# Mutating an antibody Fv against an Arcobacteraceae helix-turn-helix protein

This site on a helix-turn-helix domain-containing protein from Arcobacteraceae poses a mixed chemical problem. Aromatic and aliphatic side chains lie among amides, acids and a lysine- and arginine-rich tail, so a binder must cover nonpolar surface without leaving buried polar groups unpaired.

Target sequence: MSIQDDIETYLNQINQMGYEKILNLNSKQTAQIIGVSASTIEGWRKQGIGVDFIEAGGRILYPKLKIAEFQANRKIKTA

Starting Fv: VH: QVQLQQSGDDLVKPGASVKLSCKASGYTLTSRSSDWIKQRPGQGLEWIGRIVLKSGDAYYNEIFKGKATLTVDISSSTAYIQLSSLSSEDSAVYFCARPRIYYIEFLYWGQGTSVTVSS VL: DIQMTQSPASLSASVGETVTITCRTSGDISNFLAWYQQKQGKSPQLLVYNAKNLLDGVPSRFSGSGSVTQYTLKISSLQPEDFGNYYCQHTSSTTYTFGGGTKVEIK

All structures and binding effects described here, however plausible, are computed predictions rather than measurements. Numbering is sequential along each chain, not by an antibody scheme, and binder residues are marked heavy-chain or light-chain.

## Light-chain N50D and N53V

Checked in silico, light-chain N50D with N53V looks about level with the starting design, which remains the running best. In CDR-L2, the aspartate turns a hydrogen bond to target R74 into a salt bridge. The valine gives up a hydrogen bond to the target R74 backbone and contact with I76, while light-chain F32 loses its packing against that arginine. Gain and losses may cancel.

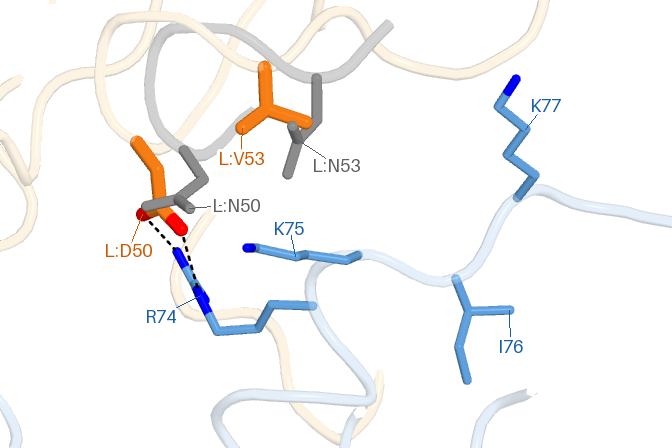
Light-chain N50D and N53V near target R74 and I76, with old side chains gray, new ones orange and target residues blue. Here and below, any dashes link polar atoms that lie close in one sampled model; the text follows the consensus of the predictions, so the two can differ.

## Light-chain S92W and T94E

Introducing light-chain S92W and T94E lowers predicted affinity, and both are dropped. In CDR-L3, the original serine hydrogen-bonds through its backbone to target T40, and the threonine rests against target G43 and Q47. The candidate cannot be placed reliably on the target, so crowding by tryptophan or an unpaired glutamate charge is only conjecture.

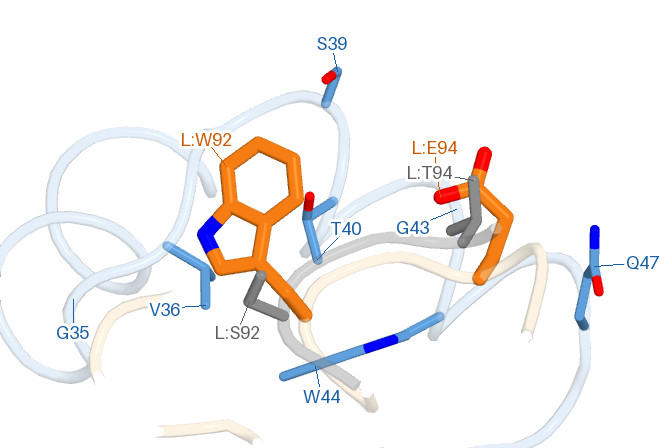
Light-chain S92W and T94E with target T40, G43, W44 and Q47.

## Light-chain N50Y and N53D

Given light-chain N50Y and N53D, predicted binding drops, and the starting design stands. Both original asparagines hydrogen-bond to target R74, the second to its backbone. No dependable structure emerges for this candidate. An aspartate side chain cannot donate a hydrogen bond as asparagine does, and tyrosine needs more room, but neither mutation can be singled out.

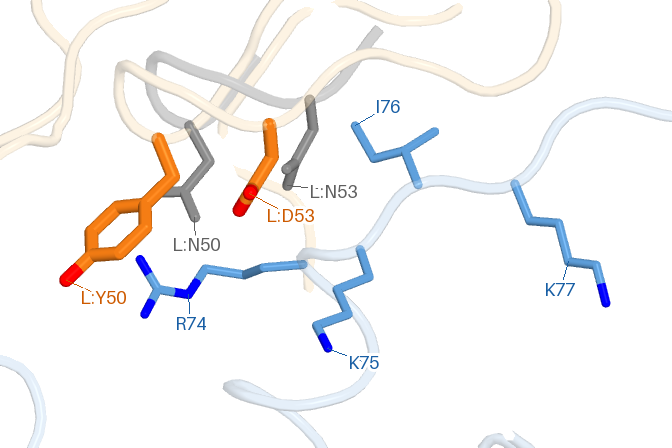
Light-chain N50Y and N53D beside target residues R74 to K77.

## Heavy-chain R50S and Y102F

In silico, heavy-chain R50S with Y102F looks like a large downgrade and is not kept. The CDR-H2 arginine hydrogen-bonds to target Q47 and lies against Q47 and I49, while the CDR-H3 tyrosine covers target F70 and N73. The candidate's binding geometry is uncertain. Serine probably cannot match the arginine's reach, although loss of the tyrosine hydroxyl may also contribute.

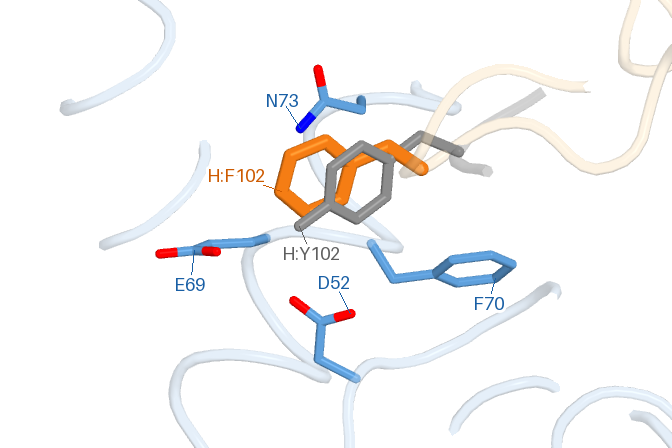
Heavy-chain Y102F with target E69, F70 and N73.

## Heavy-chain Y103F and light-chain K52D

Introducing heavy-chain Y103F and light-chain K52D raises predicted affinity, making this candidate the running best. The CDR-H3 ring only grazes target N73 and R74, with or without its hydroxyl. In CDR-L2, a lysine with no stable contact becomes an aspartate just within reach of target K77.

Light-chain F32 and N53 lose packing against target R74 and I76, respectively, so direct contacts hardly explain the gain. A better charge match with the target's basic tail is a plausible reason.

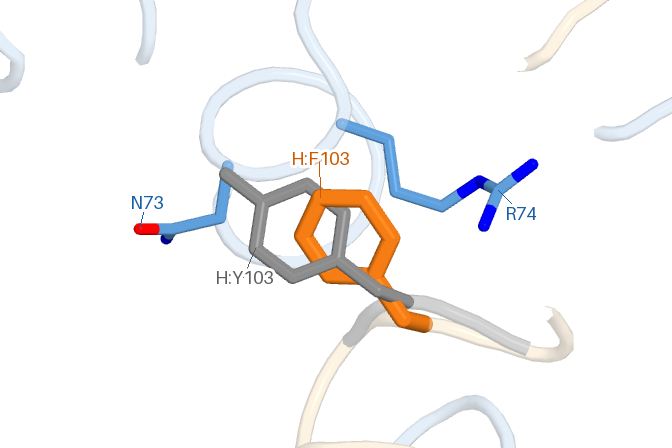
Heavy-chain Y103F beside target N73 and R74.

## Light-chain Y49E and N53Y

With light-chain Y49E and N53Y, modelled binding drops, and the running best is unchanged. The framework tyrosine lies against target R74, whereas glutamate only skims N73 and R74. The new CDR-L2 tyrosine touches target R74 and K75 but forfeits the asparagine's hydrogen bonds to their backbone. Heavy-chain Y102 also loses its backbone hydrogen bond to target R74. A complementary charge apparently cannot make up for these losses.

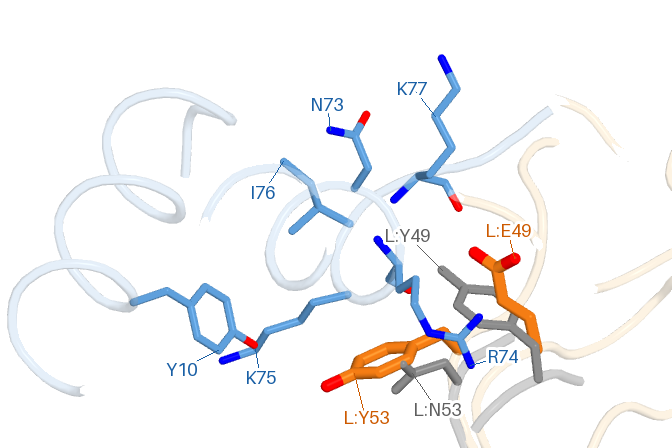
Light-chain Y49E and N53Y with target N73, R74 and K75.

## Heavy-chain Y102A and light-chain D56N

Checked computationally, heavy-chain Y102A with light-chain D56N looks like a downgrade and is set aside. The tyrosine spans target E69, F70 and N73 and bonds through its backbone to R74; alanine reaches only F70. The CDR-L2 mutation removes a salt bridge to target K75.

Heavy-chain Y59 and I104 also release target K46 and I49, respectively. New light-chain packing against target R74 and W44 seems insufficient to compensate.

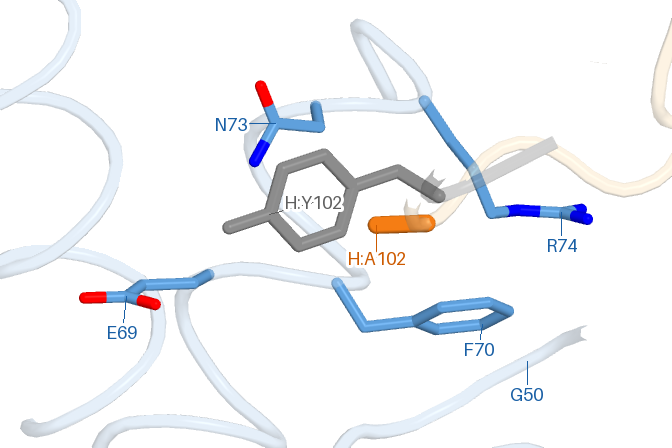
Heavy-chain Y102A with target E69, F70, N73 and R74.

## Heavy-chain I104L and light-chain S93N

Introducing heavy-chain I104L and light-chain S93N raises computed affinity, and both join the running best. Leucine, branched farther from the backbone, keeps CDR-H3 against target W44 and F70 while trading I49 for R74. The asparagine preserves the serine's backbone hydrogen bond to target W44.

Elsewhere, light-chain N53 gains a hydrogen bond to target K77, and light-chain T94 and Y96 pick up target W44 and I49, respectively. Heavy-chain Y59 and Y102 lose target K46 and F70, respectively. The benefit may come from this broader resettling.

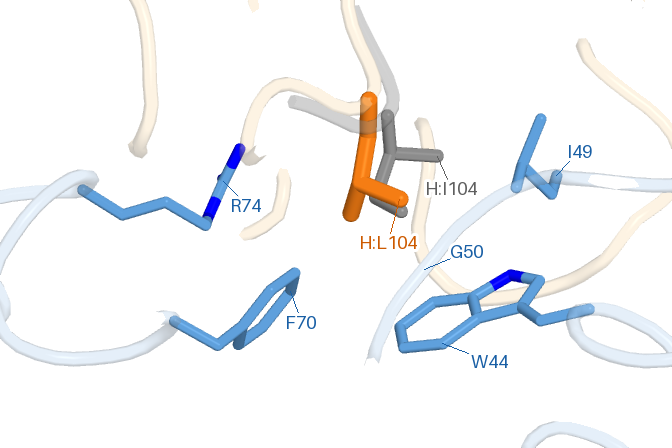
Heavy-chain I104L among target W44, I49, F70 and R74.

## Heavy-chain P99L and I101K

Given heavy-chain P99L and I101K, predicted binding rises, and both CDR-H3 mutations are carried forward. Leucine settles against target I49, which proline scarcely reaches, although light-chain Y96 loses its own contact there. Lysine replaces an isoleucine that has no lasting partner and forms a salt bridge with target D52. Each new side chain suits its neighbour's chemistry, so either or both may account for the gain.

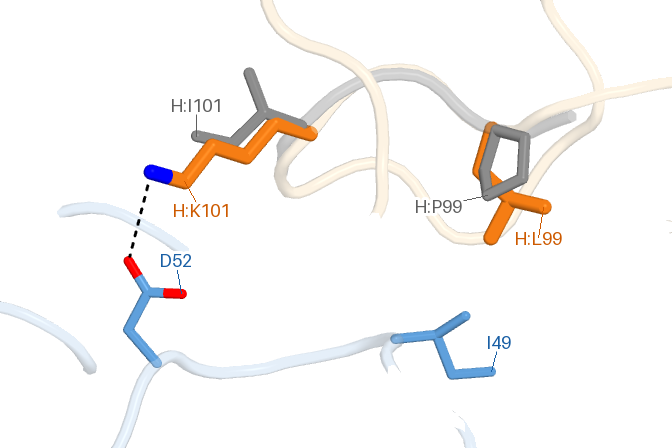
Heavy-chain P99L and I101K with target I49 and D52.

## Heavy-chain R50M and Y59S

In silico, heavy-chain R50M with Y59S looks like a severe downgrade, leaving the running best in place. Methionine still touches target Q47 but loses the arginine's hydrogen bond to it and the contact with I49. Serine lacks the tyrosine's packing against target Q47.

A new hydrogen bond from light-chain Y96 to that glutamine does not rescue the candidate. Both replacements of heavy-chain R50 accompany large losses, which implicates the arginine, though neither is tested alone.

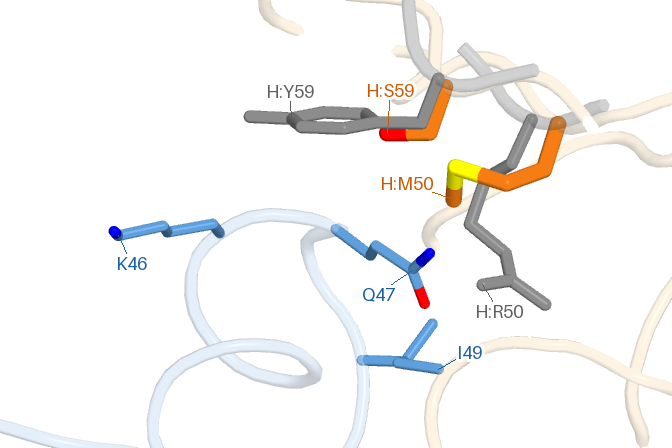
Heavy-chain R50M and Y59S with target K46, Q47 and I49.

## Light-chain S92L and T95P

Introducing light-chain S92L and T95P raises predicted affinity and gives a new running best. The serine by now only brushes target V36, T40 and W44, whereas leucine hydrogen-bonds through its backbone to W44. Light-chain N93 moves its hydrogen bond from target W44 to T40 and packs there. Heavy-chain L104 gains target I49, and light-chain T94 loses target G43 and W44.

Neither threonine nor proline at light-chain position 95 holds a target contact. Because proline restricts the backbone, a change in CDR-L3 shape is a reasonable explanation.

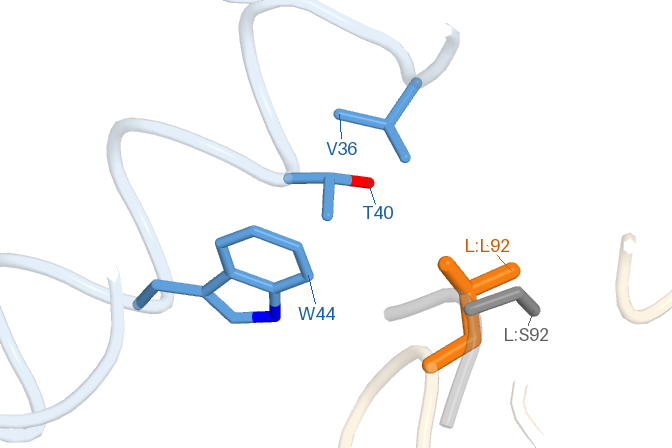
Light-chain S92L with target V36, T40 and W44.

## Light-chain F32D and T94R

With light-chain F32D and T94R, predicted binding drops sharply, and neither is retained. In the running best, the CDR-L1 phenylalanine covers target V36 and W44, and the threonine hydrogen-bonds to target Q47. The candidate yields no trustworthy complex. Aspartate probably suits the nonpolar patch poorly, and arginine may be too long for the threonine's place.

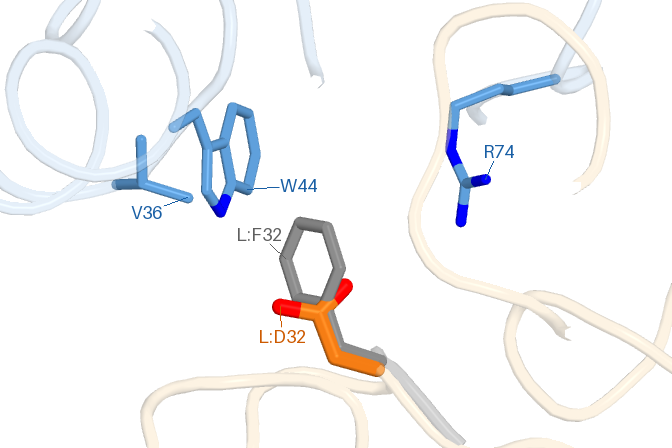
Light-chain F32D, laid onto the earlier design's pose, with target V36, W44 and R74.

## Heavy-chain R32K and S55N

Checked in silico, heavy-chain R32K with S55N looks neutral and is not adopted. In CDR-H1, lysine keeps the backbone-to-backbone hydrogen bond with target G48 but loses the arginine's packing there and its salt bridge to target D52. Heavy-chain L104 also slips off target I49, and neither residue at heavy-chain position 55 engages the target steadily. The bridge may be dispensable because heavy-chain K101 pairs with the same aspartate.

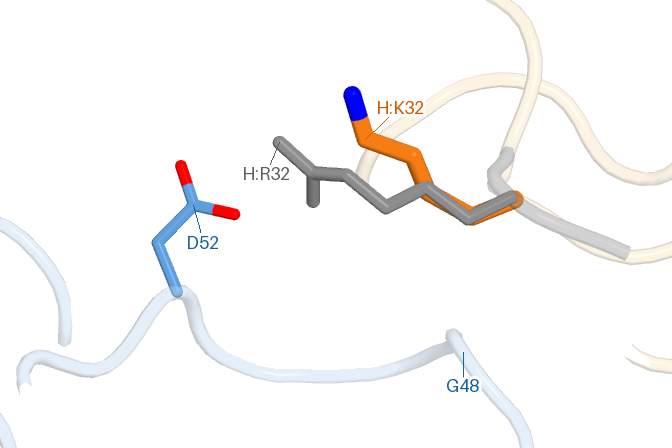
Heavy-chain R32K with target G48 and D52.

## Heavy-chain R32K and light-chain I29V

Introducing heavy-chain R32K and light-chain I29V keeps predicted affinity about the same, so the running best stays. This time lysine retains both the backbone hydrogen bond and the packing at target G48, again without the bridge to D52. Light-chain position 29 makes no persistent contact before or after. This second level result supports the inference that the arginine's salt bridge adds little here.

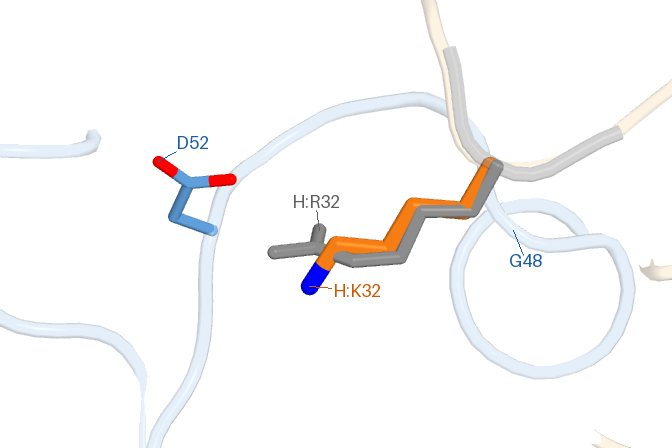
Heavy-chain R32K beside target G48 and D52.

## Heavy-chain L104H and light-chain L92D

Given heavy-chain L104H and light-chain L92D, computed binding drops, and both leucines stay. Histidine keeps target W44 and I49, exchanges R74 for F70 and adds a hydrogen bond to the target G50 backbone. Aspartate preserves the backbone bond to target W44.

Other contacts form with target G35 and R74, but heavy-chain R50 and L99 both leave target I49, and heavy-chain R32 loses its hydrogen bond with target G48. The cost of placing polar groups near nonpolar surface may outweigh the added bonds.

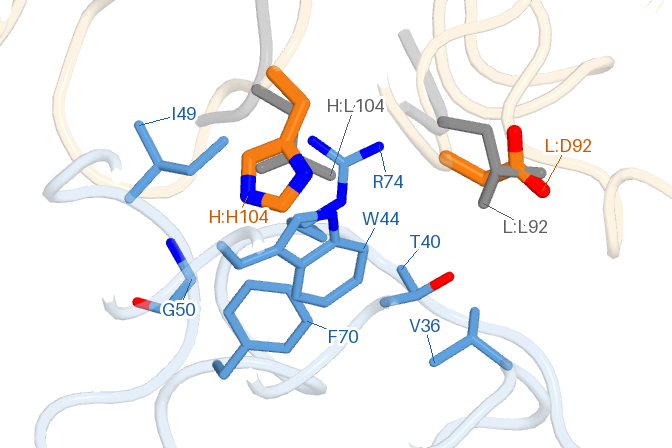
Heavy-chain L104H and light-chain L92D with target W44, I49, G50 and F70.

## The final design

The best design overall carries heavy-chain P99L, I101K, Y103F and I104L with light-chain K52D, S92L, S93N and T95P. It is predicted to bind far better than the starting Fv, and its interface is modelled with confidence.

Final Fv: VH: QVQLQQSGDDLVKPGASVKLSCKASGYTLTSRSSDWIKQRPGQGLEWIGRIVLKSGDAYYNEIFKGKATLTVDISSSTAYIQLSSLSSEDSAVYFCARLRKYFLEFLYWGQGTSVTVSS VL: DIQMTQSPASLSASVGETVTITCRTSGDISNFLAWYQQKQGKSPQLLVYNADNLLDGVPSRFSGSGSVTQYTLKISSLQPEDFGNYYCQHTLNTPYTFGGGTKVEIK

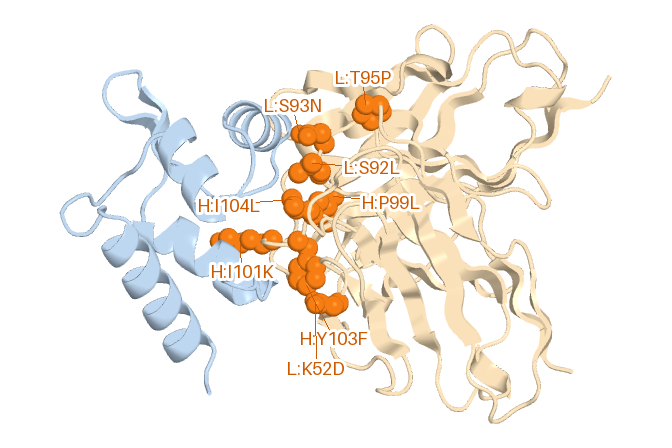
The final complex, with the target pale blue, the binder pale orange and side chains that differ from the start as orange spheres.

## What this target wants from a binder

Because the mutations come in pairs, preferences at single positions are inferences. The predictions favor nonpolar cover for target V36, W44 and I49, supplied by light-chain F32 and heavy-chain L99 and L104. Beside that patch, they favor heavy-chain R50 and light-chain T94 as hydrogen-bond partners for target Q47, with heavy-chain Y59 alongside. Tyrosine also suits heavy-chain position 102, against target E69, F70 and N73, and light-chain position 49, against target R74.

Among charged groups, the favored design pairs heavy-chain K101 with target D52, heavy-chain E105 with target R74, and light-chain D52 with target K77. In CDR-L3, it combines light-chain L92, N93 and P95, the first two hydrogen-bonding to target W44 and T40. Heavy-chain position 32 accepts arginine or lysine.

The predictions disfavor replacing heavy-chain R50, removing the contacting aromatic rings, putting a charge at light-chain position 94, and swapping the nonpolar side chains around target W44 for polar ones, even when a hydrogen bond is gained.